Designing an antibody against the CIDE-N domain of human CIDEB

The starting design is an antibody Fv, a pair of heavy-chain and light-chain variable domains, set against the CIDE-N domain of the human lipid transferase CIDEB. Every structure and binding effect described here is computed, not measured.

Target sequence: PQRPFRVCDHKRTIRKGLTAATRQELLAKALETLLLNGVLTLVLEEDGTAVDSEDFFQLLEDDTCLMVLQSGQSWSP

Starting design: VH: QVQLVQSGAEVKKPGASVKVSCKAFGYTFTRYYMHWVRQAPGQGLEWVGWIRPKKGRTNYAQKFQGRVTMTRDTSISTAYMELSRLRSDDTAVYYCARFVPRYLSLDIWGQGTMVTVSS VL: DIQMTQSPSSVSASVGDRVTIACRASESTDSPLNWYQQRPGKAPQLLIYATDNLQSGVPSRFSGSGSGTDFTLTINSLQPEDFATYYCQQYHNSKITFGGGTKLEIK

The predicted pose of the binder on its target:
């Protein structure tokens, strides 16, 4: 089932509400919606913790704030 | 200090039910899943199931489906596991353990509750 | 469902030895693997989380490694307090699976 998330870029200048059922779907929508390219990394916005497994993604609460990183970008407070 | 404190040992006859409690201290009870794991004497660890205290959602191992019920009372930060229609091979130490979703791990364990099923 | 196979099922070793315990998953997932130590008569304690991260308070002589289906726990310079049973664990598809355990006996 589709669940809502809040997704931002690495500078937190663009924020979008996205729904997704899977980690891959979220990343695909983020790539398109935030006008990014390449392979994206998913992290928690709050502390930069990598969300690099489907099992962890499925445990996230609705409306969790996530950040996507392009190659060479990193999380910062 | 973060800890989980379980109810005391139980002796039951076959066919009875047991309800074990697990009270959480030192953390926000509703932010973490609670898992139940049992260990028969001399045996390994066997997962029984989990409960998400925030909304009471549960997931049980297939072996226990239909015999186990996991509940909680968020007002006293306490999780419960009830196992019905007991049989002798349910004799085990039953543990509650806090599940950390970020690491998919059980980071804090209760002291265990021995449940003995004998005629 | 994932099955976790630990080897050896038991091992005897001397203080100061290097011991390696293996854990093999029946299929590969993107979920990391965790290790627990259970001393006799005690509840299990988290030892290593997410394959290679030491839980707070765990001595540096413990290390973990692996990927895919093959994971190891290594104890360098075995100490008397390391006498325990060790379990690997994975969470996948909303379920926990434990390995069968490896009992470490100190000579």
């Amino acid at each position: 089932p589709q669940r809502p998330f809040r997704v931002c870029d690495h500078k937190r200048t663009i924020r979008k509400g996205l729904t997704a059922a899977t980690r891959q779907e979220l990343l695909a929508k983020a790539l398109e919606t935030l006008l990014l390219n390449g392979v994206l990394t998913l992290v928690l916005e709050e502390d930069g913790t990598a969300v690099d497994s489907e099992d962890f993604f499925q445990l996230l609460e609705d409306d969790t704030c996530l950040m996507v990183l392009q190659s060479g970008q990193s999380w910062s407070p | 200090q973060v800890q989980l404190v379980q109810s005391g040992a139980e002796v039951k006859k076959p066919g009875a039910s047991v309800k074990v409690s697990c009270k959480a201290f030192g953390y926000t009870f509703t932010r973490y899943y609670m898992h139940w794991v049992r260990q028969a004497p001399g045996q390994g660890l066997e997962w029984v199931g989990w409960i998400r205290p925030k909304k009471g959602r549960t997931n049980y191992a297939q072996k226990f489906q239909g015999r186990v019920t996991m509940t909680r009372d968020t007002s006293i930060s306490t999780a419960y596991m009830e196992l019905s229609r007991l049989r002798s091979d349910d004799t085990a130490v039953y543990y509650c353990a806090r599940f950390v979703p970020r690491y998919l791990s059980l980071d804090i364990w209760g002291q265990g509750t021995m449940v003995t099923v004998s005629s | 469902d994932i099955q976790m196979t630990q080897s050896p099922s038991s091992v005897s070793a001397s203080v100061g030895d290097r011991v390696t315990i293996a854990c093999r998953a029946s299929e590969s997932t993107d979920s990391p693997l965790n290790w627990y130590q259970q001393r006799p008569g005690k509840a299990p304690q988290l030892l290593i989380y997410a394959t290679d991260n030491l839980q707070s308070g765990v001595p540096s002589r413990f290390s973990g490694s692996g990927s895919g289906t093959d994971f190891t726990l290594t104890i360098n310079s075995l100490q008397p307090e390391d006498f325990a049973t060790y379990y690997c664990q994975q969470y996948h598809n909303s379920k926990i699976t434990f390995g069968g355990g490896t009992k470490l006996e100190i000579k």

Numbering runs sequentially along each chain rather than following an antibody scheme. The Fv sits over a short target helix with a hydrophobic patch between acidic residues. Heavy-chain Tyr33, Phe99 and Pro101 and light-chain Tyr91 gather around target Leu59, with Pro101 also reaching target Phe56. On one side, heavy-chain Arg52 and Lys54 form salt bridges with target Glu61. On the other, light-chain Ser31, His92 and the backbone of Asn93 hydrogen-bond to target Asp55. Each trial modifies the best design so far, called the reference, and is compared with it.

Trial 1. Proline goes in place of heavy-chain Arg102, which rests against target Thr49, with serine in place of light-chain Asp52 and threonine in place of light-chain Ile96, neither in steady contact. The result is a large predicted gain and becomes the reference. Pro102 meets target Phe56 as well as Thr49. Its rigid, nonpolar ring may suit that surface, though the swaps share the credit.

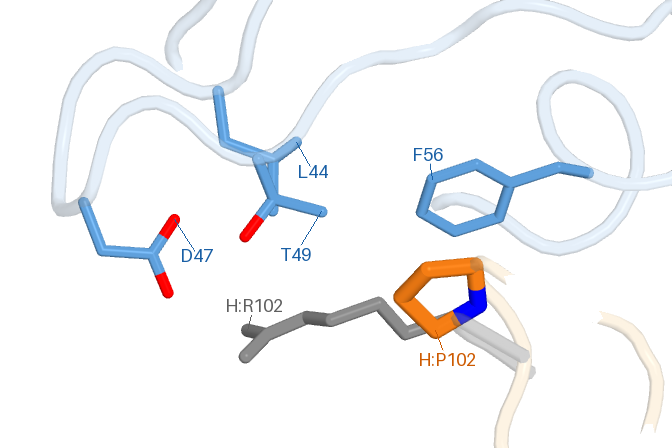
Proline in place of heavy-chain Arg102 near target Thr49 and Phe56, with the old side chain gray, the new orange and target residues blue. Dashes in these pictures mark polar contacts in a single prediction; the text goes by what most predictions agree on, which may be fewer bonds.

Trial 2. Phenylalanine goes in place of both heavy-chain Tyr33 and light-chain Tyr91, and isoleucine in place of noncontacting heavy-chain Met34. Both tyrosines touch target Leu59, and Tyr91 also meets target Asp55. The set is predicted to be helpful and is kept. Both rings stay on Leu59, Phe91 leaves Asp55, and heavy-chain Arg52 gains a hydrogen bond to the Leu59 backbone. Removing the hydroxyls may make the rings easier to bury.

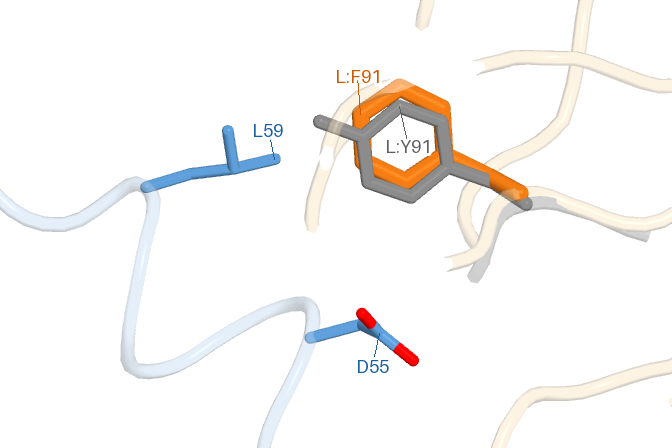
Phenylalanine in place of light-chain Tyr91, with target Asp55 and Leu59.

Trial 3. The swaps are alanine in place of heavy-chain Pro101, which touches target Phe56, histidine in place of noncontacting heavy-chain Tyr103, and glycine in place of light-chain Ser94, which grazes target Asp55. They are predicted to be harmless, and the reference stands. Ala101 still reaches Phe56, suggesting that a methyl group suffices.

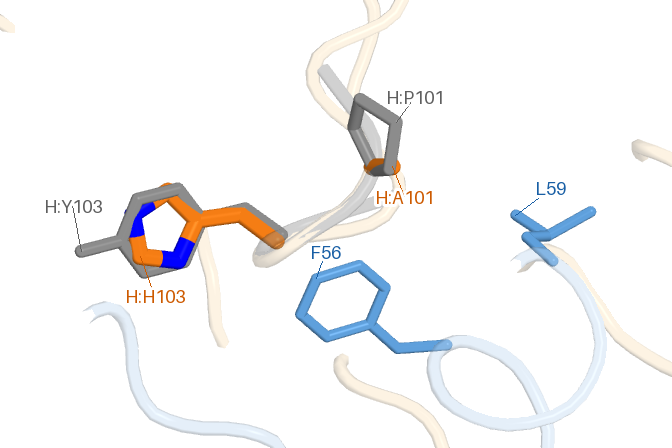
Alanine and histidine in place of heavy-chain Pro101 and Tyr103, with target Phe56 and Leu59.

Trial 4. The heavy chain takes tyrosine in place of Lys54, a partner of target Glu61, and glycine in place of Pro101, against target Phe56. This comes out behind in the prediction. Both new residues only brush those partners. Lost charge pairing and packing probably outweigh a new salt bridge from heavy-chain Arg57 to Glu61.

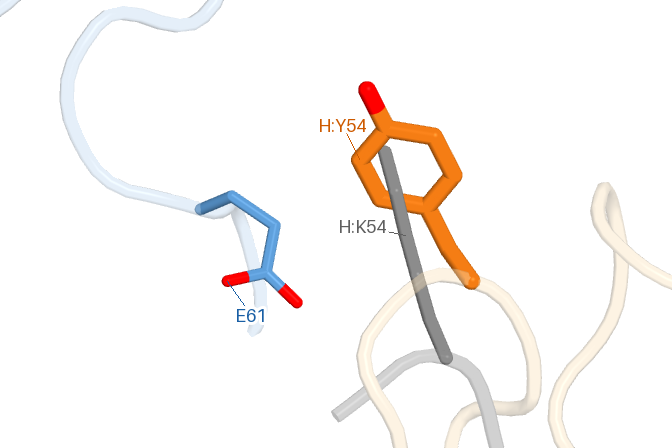
Tyrosine in place of heavy-chain Lys54, with target Glu61.

Trial 5. Methionine returns in place of noncontacting heavy-chain Ile34, arginine in place of heavy-chain Pro102, on target Thr49 and Phe56, and tyrosine in place of light-chain Phe91, on target Leu59. The combination is a predicted loss. Yet those contacts survive, Arg102 hydrogen-bonds to the target Ala50 backbone, and Tyr91 reaches target Asp55. Burying polar groups may cost more than these additions repay.

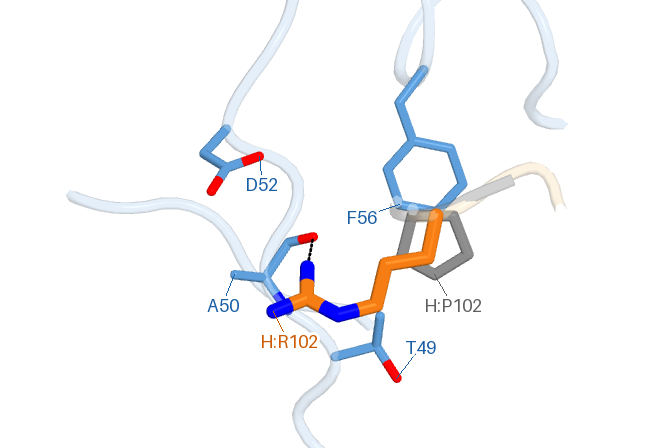
Arginine in place of heavy-chain Pro102, with target Thr49, Ala50 and Phe56.

Trial 6. The light chain receives tyrosine in place of Phe91, on target Leu59, arginine in place of Asn93, whose backbone bonds to target Asp55, and serine in place of noncontacting Thr96. The prediction is about level, so none is kept. Tyr91 again meets Asp55, and Arg93 preserves the hydrogen bond, presumably because it needs only the backbone.

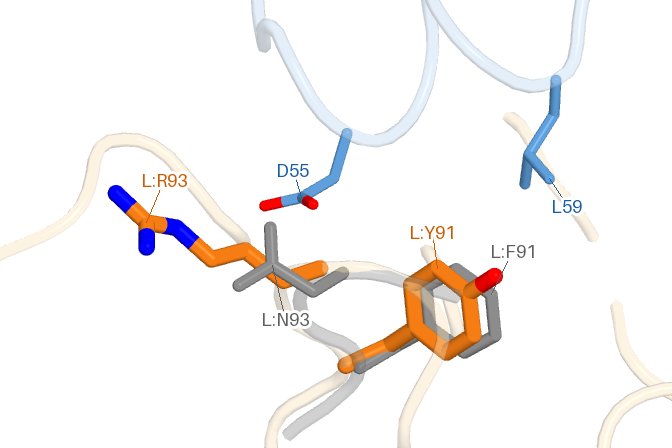
Tyrosine and arginine in place of light-chain Phe91 and Asn93, with target Asp55 and Leu59.

Trial 7. Arginine in place of heavy-chain Pro102 and tyrosine in place of light-chain Phe91, both on the hydrophobic patch, join glycine in place of light-chain Ser94, beside target Asp55. The set is predicted to be harmless, leaving the reference unchanged. Arg102 adds a hydrogen bond to the target Ala50 backbone and a salt bridge to target Asp52. These may just offset the cost of restraining a flexible side chain.

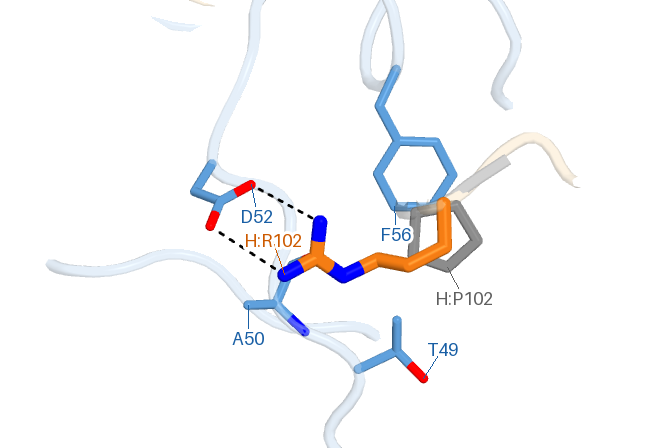
Arginine in place of heavy-chain Pro102, with target Ala50, Asp52 and Phe56.

Trial 8. Lysine goes in place of heavy-chain Arg52, which holds target Leu59 and Glu61, tryptophan in place of heavy-chain Pro101, on target Phe56, and valine in place of light-chain Asp30, which meets target Ser53 and the Glu54 backbone. A large predicted loss follows. Lys52 keeps arginine's contacts and Trp101 also reaches target Thr49, but Val30 loses the backbone hydrogen bond. Light-chain Ser31 releases target Asp55, and heavy-chain Lys55 takes over from Lys54 at Glu61. The bulky tryptophan may shift the fit, although no swap is isolated.

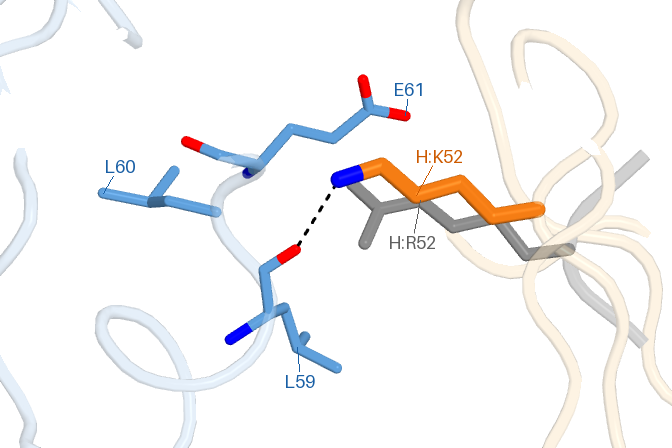
Lysine in place of heavy-chain Arg52, with target Leu59, Leu60 and Glu61.

Trial 9. Alanine in place of heavy-chain Pro101, on target Phe56, is paired with lysine in place of noncontacting light-chain Asn53. The pair comes out ahead in the prediction and is carried forward. Ala101 retains Phe56, and heavy-chain Leu104 settles against target Asp55. Lys53 has no steady partner, but its charge may suit this acidic surface. Since alanine also appears in the level trial 3, it cannot simply take the credit.

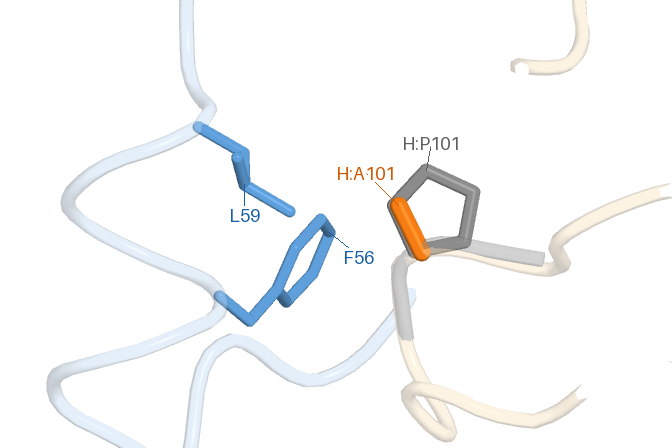
Alanine in place of heavy-chain Pro101, with target Phe56 and Leu59.

Trial 10. Arginine goes in place of heavy-chain Lys54, paired with target Glu61, and histidine in place of light-chain Asp30, on target Ser53 and Glu54. The prediction hardly moves, and the reference stays. Arg54 keeps the salt bridge, His30 loses contact, and heavy-chain Arg31 pairs with target Asp47. That pairing, or relief of Asp30's repulsion with target Asp55, may balance the lost contacts.

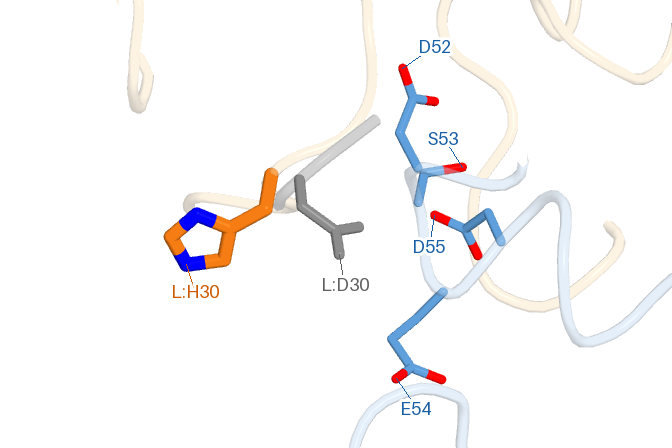
Histidine in place of light-chain Asp30, with target Ser53, Glu54 and Asp55.

Trial 11. Tyrosine goes in place of heavy-chain Leu104, which lies against target Asp55 and Phe56. The light chain takes serine in place of Asn93 and asparagine in place of Ser94, both beside Asp55. This is predicted to be very harmful. The Fv can no longer be placed reliably, so new contacts cannot be read. Crowding by the larger tyrosine is one possibility.

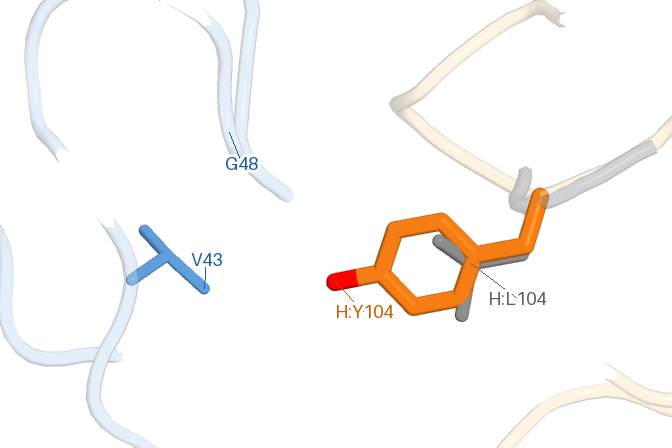
Tyrosine in place of heavy-chain Leu104, with the old binder overlaid on the new pose and target Val43 and Gly48 drawn.

Trial 12. The swaps are glutamate in place of noncontacting heavy-chain Arg57 and arginine in place of light-chain Asn93, backbone-bonded to target Asp55. They bring a predicted gain and enter the reference. Arg93 keeps that bond and Glu57 finds no steady partner, so the contacts do not explain the result.

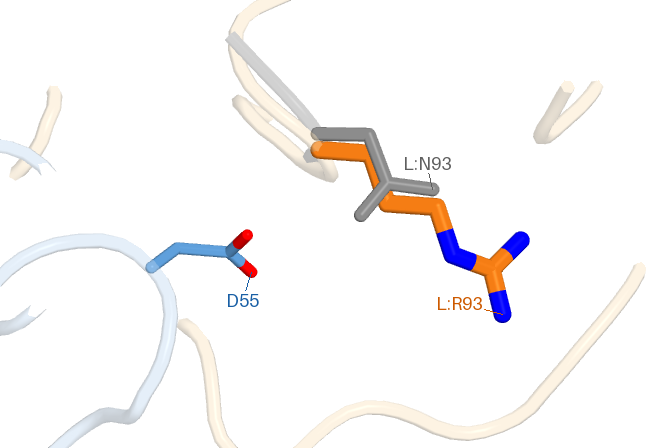
Arginine in place of light-chain Asn93, with target Asp55.

Trial 13. Lysine goes in place of heavy-chain Arg31, which grazes target Glu46, and glycine in place of light-chain Ser94, which skims target Asp55 and Leu59. The pair is predicted to be harmless but is not adopted. Lys31 loses contact and Gly94 still brushes Asp55, suggesting that these rim side chains contribute little.

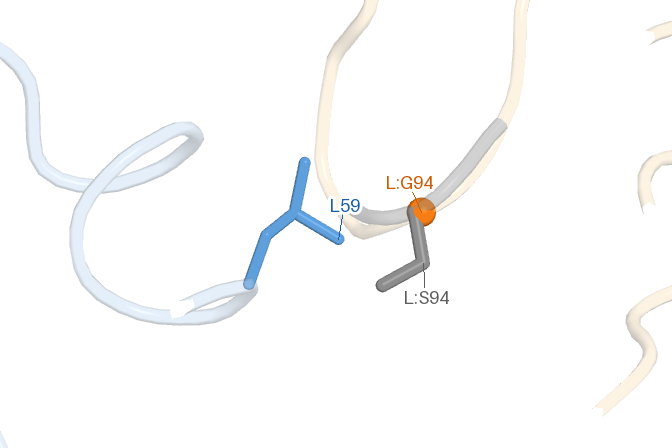
Glycine in place of light-chain Ser94, with target Leu59.

Trial 14. Phenylalanine in place of heavy-chain Arg31, near target Glu46, accompanies arginine in place of heavy-chain Pro102 and tyrosine in place of light-chain Phe91, both on the hydrophobic patch. The design comes out behind in the prediction. Phe31 makes no steady contact. Arg102 bridges to target Asp52, but heavy-chain Leu104 leaves target Phe56 and light-chain His92 stops packing against target Asp55. A looser core may be responsible.

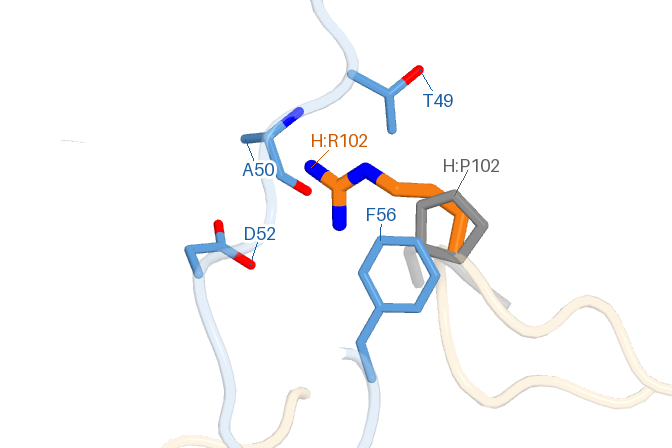
Arginine in place of heavy-chain Pro102, with target Thr49, Asp52 and Phe56.

Trial 15. On the same patch, arginine in place of heavy-chain Pro102 and tyrosine in place of light-chain Phe91 now come with valine in place of light-chain His92, which hydrogen-bonds to target Asp55. The predicted loss is large. Arg102 pairs with target Asp47, but Val92 scarcely reaches Asp55, and light-chain Ser31 loses its bond too. Leaving that carboxylate short of partners probably explains the deeper loss.

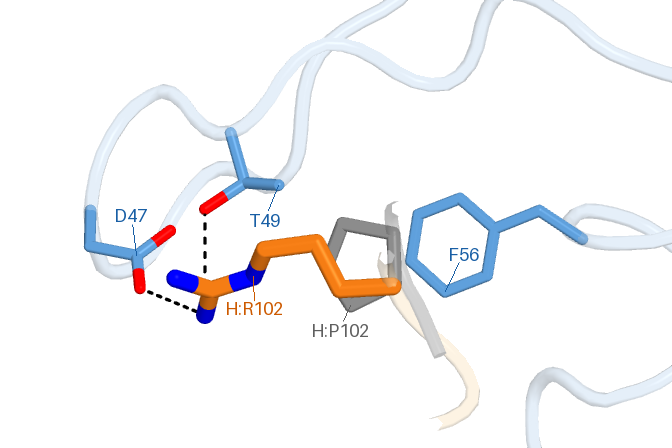
Arginine in place of heavy-chain Pro102, with target Asp47, Thr49 and Phe56.

Trial 16. Proline returns in place of heavy-chain Ala101, on target Phe56, tyrosine in place of light-chain Phe91, on target Leu59, and isoleucine in place of noncontacting light-chain Thr96. Together they are predicted to be harmful. Tyr91 adds target Asp55, and heavy-chain Lys54 loses its packing against target Glu61. These modest changes leave the cause unclear.

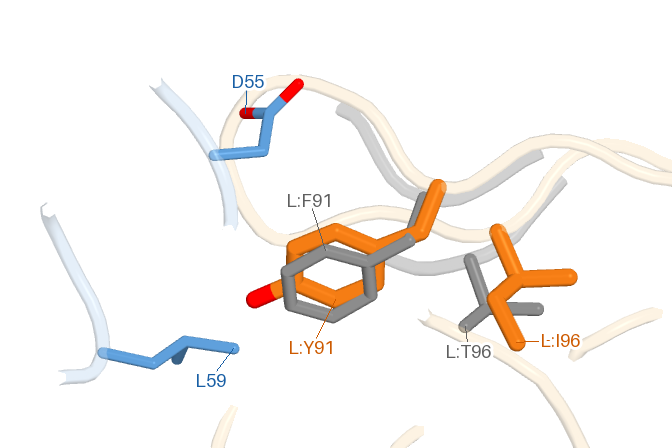
Tyrosine and isoleucine in place of light-chain Phe91 and Thr96, with target Asp55 and Leu59.

Trial 17. Proline in place of heavy-chain Ala101 and tyrosine in place of light-chain Phe91 recur on the patch, now with tryptophan in place of noncontacting light-chain Thr96. This comes out far behind in the prediction. Tyr91 leaves target Leu59, heavy-chain Arg52 loses its bond to that residue's backbone, and light-chain His92 releases target Asp55. Only position 96 differs from trial 16, so Trp96, itself without steady target contact, probably displaces its neighbors.

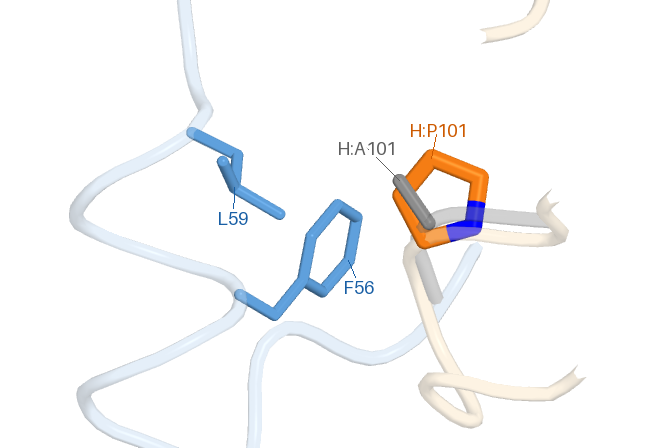
Proline in place of heavy-chain Ala101, with target Phe56 and Leu59.

Trial 18. The only swaps are arginine in place of heavy-chain Pro102, on target Thr49 and Phe56, and tyrosine in place of light-chain Phe91, on target Leu59. The outcome is a predicted loss. Tyr91 adds target Asp55, while Arg102 and heavy-chain Leu104 both lose Phe56. Poorer coverage of that ring is a plausible cause, though the level result in trial 7 suggests the pair's cost depends on its surroundings.

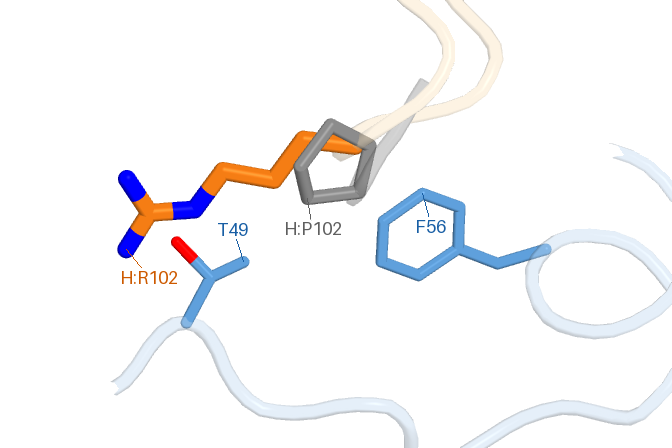
Arginine in place of heavy-chain Pro102, with target Thr49 and Phe56.

Trial 19. Lysine goes in place of heavy-chain Arg31, near target Glu46, serine in place of noncontacting heavy-chain Lys55, and glycine in place of light-chain Ser94, which skims target Asp55 and Leu59. The set is predicted to be harmless, and the reference holds. Only Gly94 retains even a glancing contact, with Asp55, consistent with these positions being peripheral.

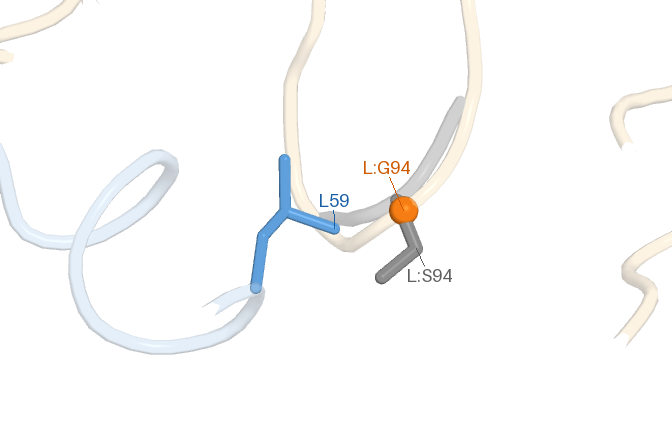
Glycine in place of light-chain Ser94, with target Leu59.

The best design overall is the reference from trial 12, a large predicted gain over the start, with a confidently modelled interface. It carries heavy-chain Phe33, Ile34, Glu57, Ala101 and Pro102, and light-chain Ser52, Lys53, Phe91, Arg93 and Thr96.

Final design: VH: QVQLVQSGAEVKKPGASVKVSCKAFGYTFTRYFIHWVRQAPGQGLEWVGWIRPKKGETNYAQKFQGRVTMTRDTSISTAYMELSRLRSDDTAVYYCARFVAPYLSLDIWGQGTMVTVSS VL: DIQMTQSPSSVSASVGDRVTIACRASESTDSPLNWYQQRPGKAPQLLIYATSKLQSGVPSRFSGSGSGTDFTLTINSLQPEDFATYYCQQFHRSKTTFGGGTKLEIK

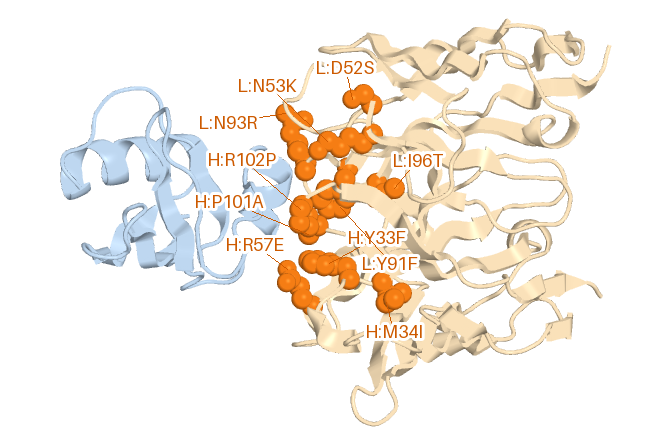
The final complex, with the target pale blue, the binder pale orange and side chains that differ from the start as orange spheres.

The predictions favor a close nonpolar fit over the target helix, with polar partners for the acids on either side. Target Leu59 suits phenylalanines at heavy-chain 33 and 99 and light-chain 91. Target Phe56 suits compact aliphatic residues: heavy-chain Ala101, Pro102 and Leu104. Target Glu61 calls for positive side chains at heavy-chain 52 and 54, and target Asp55 for hydrogen bonds from light-chain Ser31, His92 and the backbone at 93. Heavy-chain 31 and light-chain 94 appear tolerant of modest swaps.

Because swaps come in groups, the warnings about single positions are inferences. The predictions disfavor designs with glycine or tryptophan at heavy-chain 101, tyrosine at heavy-chain 54 or 104, valine at light-chain 92, or bulk at light-chain 96. Arginine at heavy-chain 102 together with tyrosine at light-chain 91 never comes out ahead, even when it adds a salt bridge, so the predictions favor preserving the central fit over reaching for extra polar contacts.